Substitutions in a minibinder against a DUF2190 family protein

An aspartate in a loop of the target, a DUF2190 family protein from Chitinophagaceae, sat among several side chains of a 66-residue helical minibinder. All structures here were computer models, and the effects on binding were predicted from them, never measured.

The target sequence, possibly a single domain: MLNQIQSGYSLQLAAPADGVVGGQMYGVGNFIGVVVADAAEGEQFTLVIKGAFDAVKKKAGEAWSQGDALYYSADDGLTKTAGADPVLPLAGYAYADAASADVVGSILLK

The starting binder: GLSLENLTASERRTVRYLRNEYTRIKRLLRRGNVEGARKELREIKKHPHIFRLFLLVMREMMKEEQ

Backbone model:
Amino acid sequence: MLNQIQSGYSLQLAAPADGVVGGQMYGVGNFIGVVVADAAEGEQFTLVIKGAFDAVKKKAGEAWSQGDALYYSADDGLTKTAGADPVLPLAGYAYADAASADVVGSILLK
Amino acid sequence: GLSLENLTASERRTVRYLRNEYTRIKRLLRRGNVEGARKELREIKKHPHIFRLFLLVMREMMKEEQ
């Protein structure tokens, strides 16, 4: 494949001002994923945009059913509510049920 | 009582997330972003059981840093 850059499961990005921590979710526009490893401001890091992940931040007060569409908010984590002004980007789908009071959940990335 | 040695599966997943949060809060404080650190702590404190887990996580991670 002469014009292929990579398989398309990850991105190489520069870490923001406050850095990134491995296992956190992170978004660049419509690219939503999970950070592979800690990186300080300006360091390159890998964002995985495919796969299933547990222990990711969930907005408390919303119960999830497997298959629910999940949207990414940097402040609140994953939510079932896409909102408006702005509409939150789709991150993926609930990989498993989660209780309303849970602060983490499982996602299958889109 | 509550200990890191006797957690449910759900609590173990929460602890993994809270370890990441401790690392994030520490980084925010080192960079002088006190308001960012307060915001993260306030969110954790809203949930009493999560906050208890966080205190255990923090104590364990501080030992690891010794």

That aspartate was Asp18. The binder's first helix ran from there past the target's Val21 and Gln24 to its Asp54, Lys57 and Val104. Each variant was compared with the parent, meaning the best design up to that point.

With tyrosine 17 to methionine, predicted binding suffered badly. The binder's Tyr17, in the first helix, had rested against the target's Lys57 and Val104. Methionine kept both contacts and added Val103, although the binder's Asn33 lost its hydrogen bond to the target's Asp18. The contacts did not clearly explain so large a drop, but a rigid ring may have seated the helix better than a flexible chain.

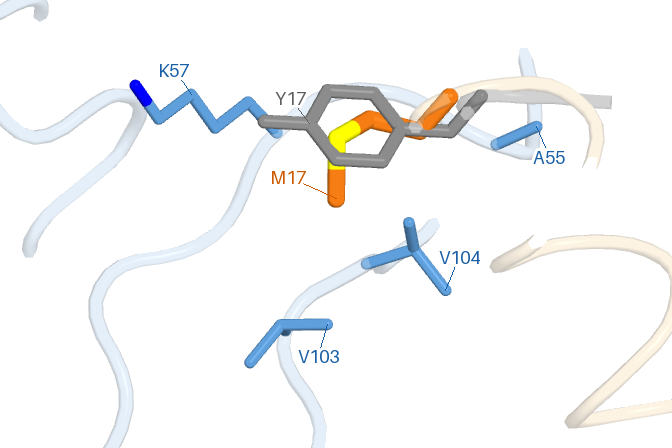
Tyrosine 17 to methionine near the target's Lys57, Val103 and Val104, with the old side chain gray, the new one orange and target residues blue. The close-ups each come from a single predicted structure, whose polar contacts are dashed; only those that persist from model to model count as bonds in the text.

Next came arginine 16 to glutamate, and predicted affinity worsened. This neighboring helix position still touched the target's Ala55 but lost its salt bridge to Asp54. Placing a negative charge near that aspartate was probably unfavorable.

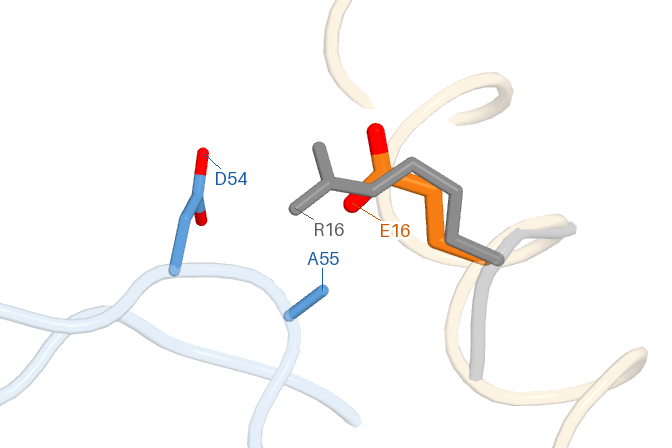
Arginine 16 to glutamate beside the target's Asp54 and Ala55.

Predicted affinity following arginine 16 to valine turned out higher. Valine also gave up the salt bridge and kept the Ala55 contact, while the binder's Asn20 and Glu21 picked up contacts with the target's Gln24. The bridge was therefore dispensable, which suggested that glutamate's charge had been the problem and that a small nonpolar group suited the alanine. This variant became the parent.

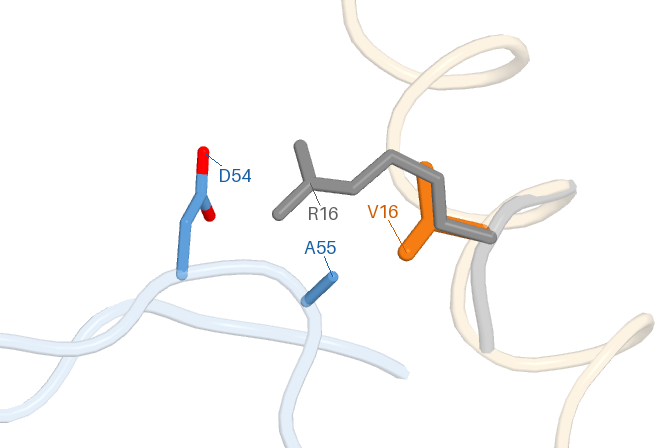
Arginine 16 to valine beside the target's Asp54 and Ala55.

Computed against the new parent, glutamate 43 to phenylalanine came out about flat for binding. In the second helix, Glu43 had sat close to the like-charged Asp76 of the target. Phenylalanine removed that pairing and lay against the target's Lys57 and Val103, and the binder's Glu40 gained a salt bridge to Lys57. These apparent gains brought no clear benefit, and the parent stayed.

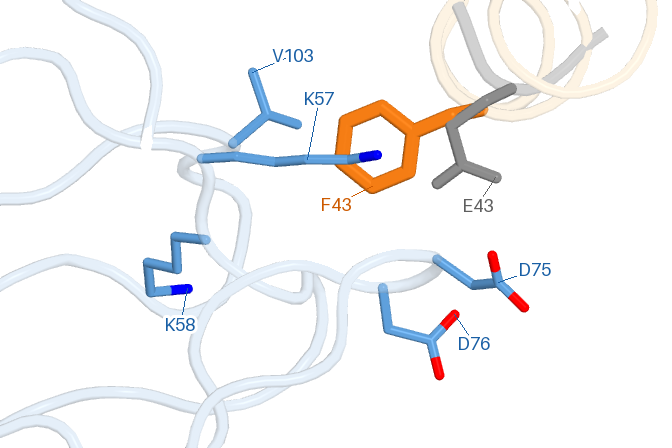
Glutamate 43 to phenylalanine near the target's Lys57, Asp76 and Val103.

Modelling asparagine 33 to leucine suggested much poorer binding. From the loop after the first helix, Asn33 had hydrogen-bonded to the target's Asp18, whereas leucine only grazed it. The binder's contacts with the target's Gln24 also rearranged. Leucine cannot donate a side-chain hydrogen bond, so the carboxylate probably lost a useful partner.

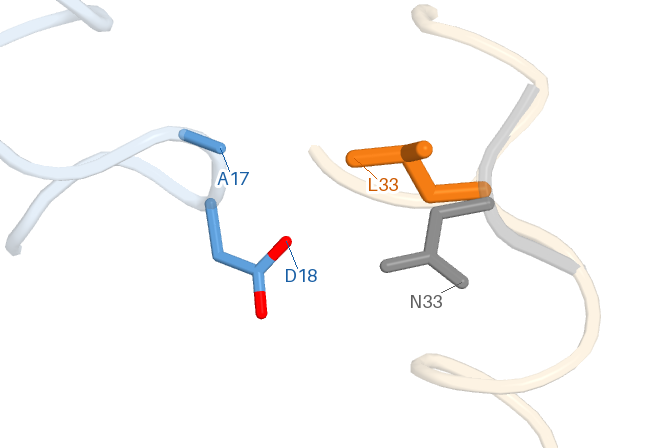
Asparagine 33 to leucine beside the target's Ala17 and Asp18.

Put simply, arginine 31 to glutamate together with lysine 39 to arginine was predicted to make the binder stick far less tightly. Arg31, late in the first helix, had formed salt bridges with the target's Asp18 and Glu41 and a hydrogen bond to the Ala17 backbone. Glutamate merely brushed Ala17 and Ala40. In the second helix, position 39 traded its salt bridge to the target's Asp75 for one to Asp18. An acid in this acidic corner was a plausible culprit, but the two effects could not be separated.

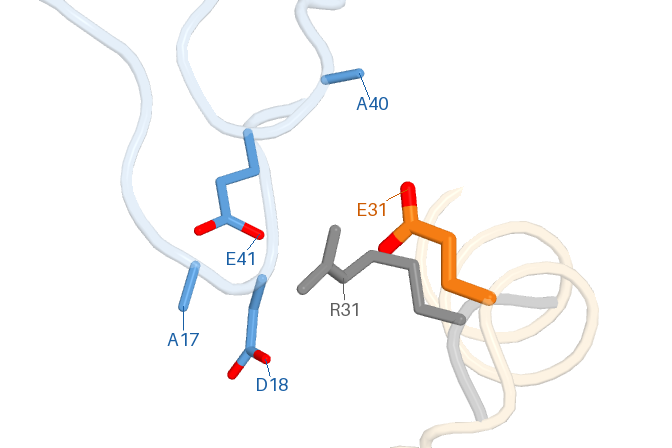
Arginine 31 to glutamate near the target's Ala17, Asp18, Ala40 and Glu41.

As for arginine 27 to leucine with asparagine 33 to glutamine, modelled binding fell sharply. The binder's Arg27 had lain against the target's Asp18 and hydrogen-bonded to the backbone of Val20 and Ala39, while leucine made only glancing contact with Val21. Glutamine preserved the hydrogen bond to Asp18. That pointed to the loss of arginine's reach and donor groups, although neither substitution was tested alone.

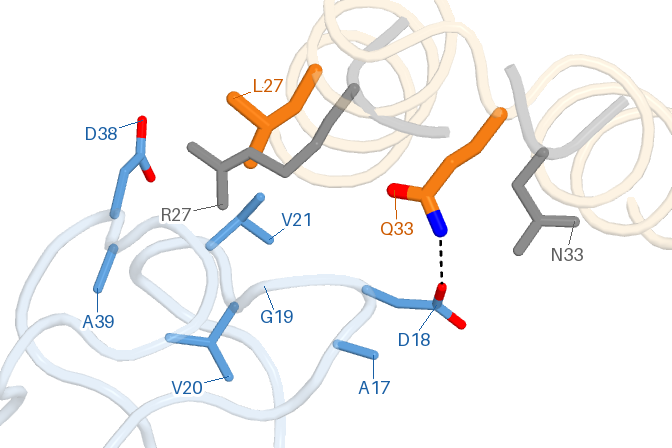
Arginine 27 to leucine and asparagine 33 to glutamine near the target's Asp18, Val20, Val21 and Ala39.

Arginine 31 to threonine followed, and predicted affinity improved. Arginine's salt bridges and backbone bond gave way to a hydrogen bond from threonine to the target's Asp18, and the binder's Asn33 now nestled against that aspartate too. The binder's Asn20 and Arg27 lost contacts with the target's Val21 and Val20, respectively. Position 31 evidently did not need a positive charge, and a short neutral donor may have fitted better. Thr31 joined Val16 in the parent.

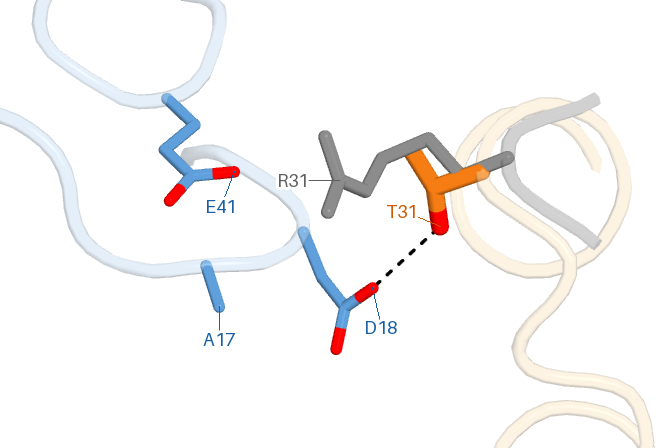
Arginine 31 to threonine near the target's Ala17, Asp18 and Glu41.

After threonine 23 to arginine with arginine 24 to methionine, computed affinity was higher. Midway along the first helix, Thr23 had touched only the target's Val21. Arginine kept that contact and added a hydrogen bond to the Gly22 backbone and a salt bridge to Asp38. Position 24, previously against the target's Gln24 alone, now also covered Val20 and Val21. Either the polar links or the nonpolar packing could have helped, and both substitutions were carried forward.

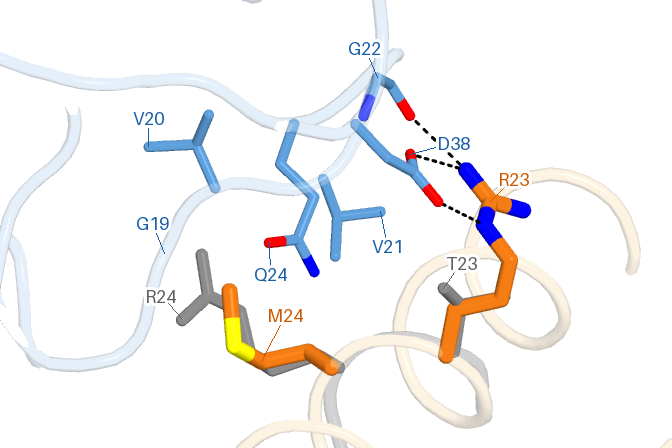
Threonine 23 to arginine and arginine 24 to methionine near the target's Val20, Val21, Gly22, Gln24 and Asp38.

Set against this parent, glutamate 21 to tyrosine was computed to be negative for binding. The binder's Glu21 had hydrogen-bonded to the target's Gln24, and tyrosine found no lasting partner. Nearby, the binder's Asn20 and Arg23 lost packing against the target's Val21, so the glutamate may have helped hold this stretch of helix in place.

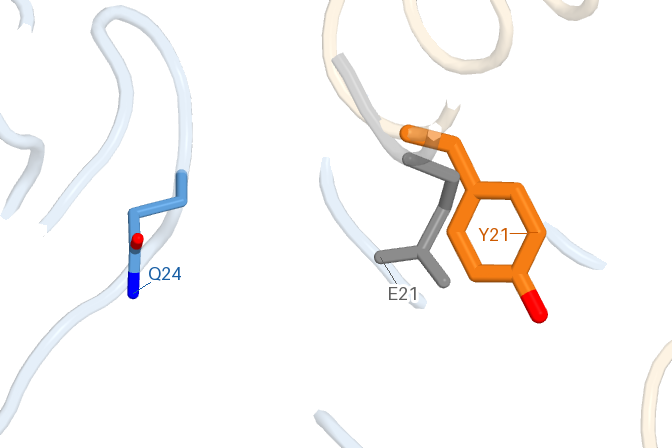
Glutamate 21 to tyrosine beside the target's Gln24.

The prediction for methionine 24 to phenylalanine suggested essentially unchanged binding. The ring retained contact with the target's Val21 and Gln24 but not Val20, which hinted at a tolerant position. Met24 stayed.

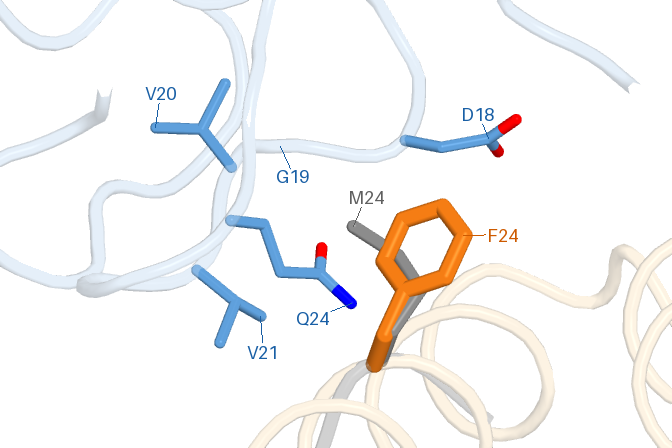
Methionine 24 to phenylalanine near the target's Val20, Val21 and Gln24.

In short, arginine 23 to tryptophan was expected to loosen the binder's grip greatly. Tryptophan still lay on the target's Val21 but lost the links to Gly22 and Asp38, and several other binder contacts disappeared. Since threonine had also offered only the Val21 contact, arginine's polar tip seemed to be what counted.

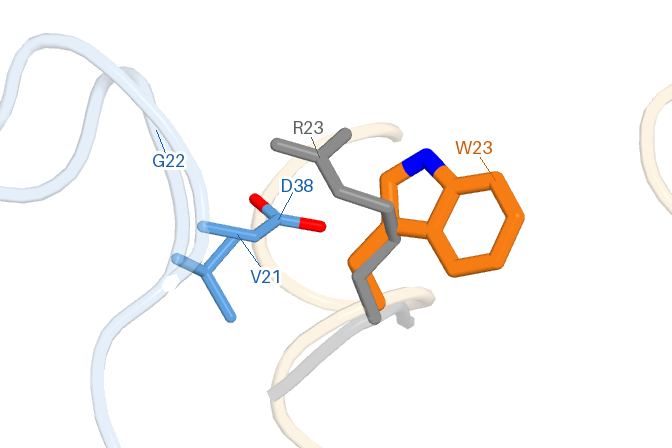
Arginine 23 to tryptophan near the target's Val21, Gly22 and Asp38.

In the case of leucine 4 to methionine, predicted binding was about unaffected. Neither side chain, in a loop near the binder's N-terminus, made steady contact with the target, and Leu4 was retained.

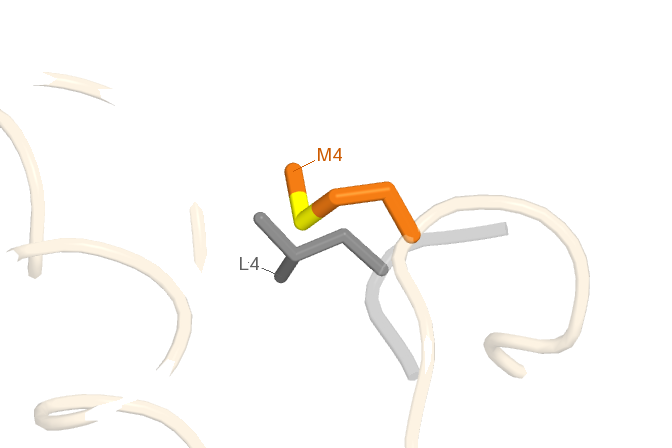
Leucine 4 to methionine, with no target residue close enough to be drawn.

Then came histidine 47 to leucine, for which modelled affinity worsened. His47, in the loop before the third helix, had rested on the target's Val103, while leucine only skimmed Val103 and Ala60. The binder's Asn20 and Glu21 also lost their hold on the target's Gln24. The ring's shape may have mattered more than added hydrophobicity.

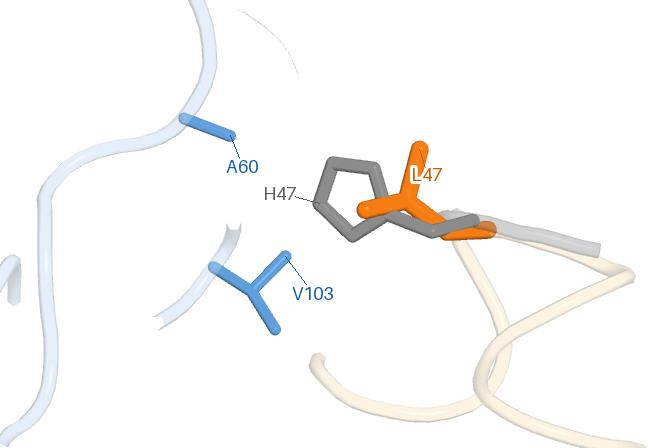
Histidine 47 to leucine near the target's Ala60 and Val103.

Predicted affinity following methionine 24 to arginine turned out about the same. The restored arginine touched the target's Val21 and hydrogen-bonded to the backbone of Asp18 and Gly19, in place of methionine's broader packing. Because this undid half of the earlier double substitution at no clear cost, Arg23 probably accounted for that gain. The parent kept Met24.

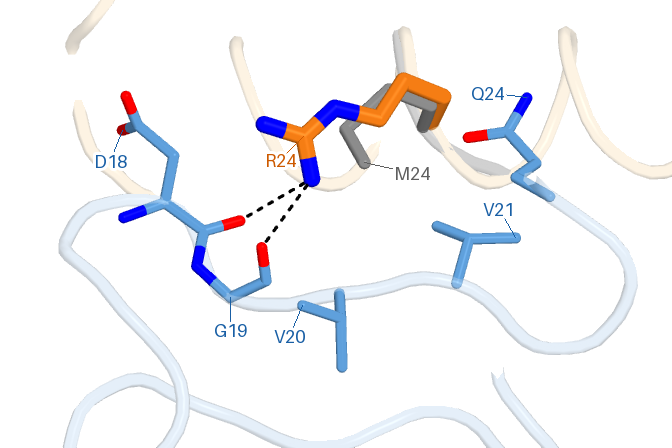
Methionine 24 to arginine near the target's Asp18, Gly19 and Val21.

Computed against the parent, isoleucine 50 to valine was roughly neutral for binding. Both side chains reached the target's Val103 from the third helix, so the extra methyl group seemed to matter little. Ile50 remained.

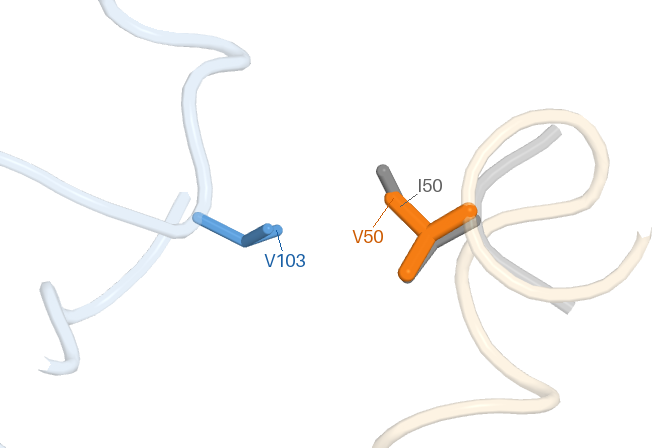
Isoleucine 50 to valine beside the target's Val103.

The best design overall carried Val16, Arg23, Met24 and Thr31. It was predicted to bind far better than the starting binder, and its interface was modelled with confidence.

Its sequence: GLSLENLTASERRTVVYLRNEYRMIKRLLRTGNVEGARKELREIKKHPHIFRLFLLVMREMMKEEQ

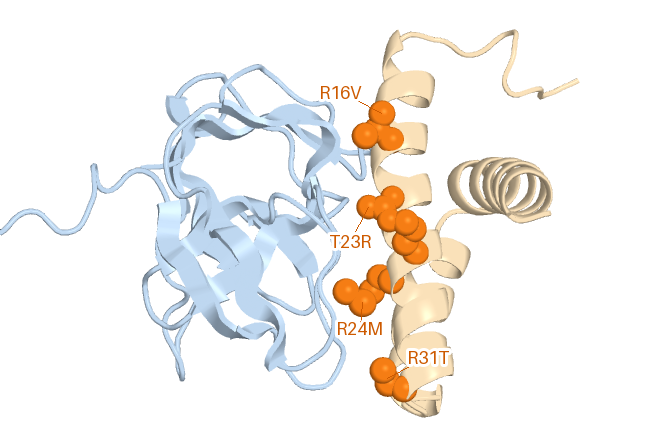
The final complex, with the target pale blue, the binder pale orange and the side chains that differ from the start as orange spheres.

For this target, the predictions favored hydrogen-bond donors around its Asp18, supplied by the binder's Thr31, Asn33 and probably Arg27. They also favored Arg23 reaching the target's Gly22 backbone and Asp38, and Glu21 as a polar partner for its Gln24. Toward the other end of the site, they preferred a small nonpolar residue at binder position 16 against the target's Ala55, Tyr17 against its Lys57 and Val104, and His47 against its Val103. Binder positions 4, 24, 43 and 50 tolerated the alternatives tried. The changes to avoid were an acid facing the target's Asp54, possibly one near its Asp18 and Glu41, flexible or branched chains in place of the rings at 17 and 47, and hydrophobic replacements for the polar contacts at 21, 23, 33 and probably 27.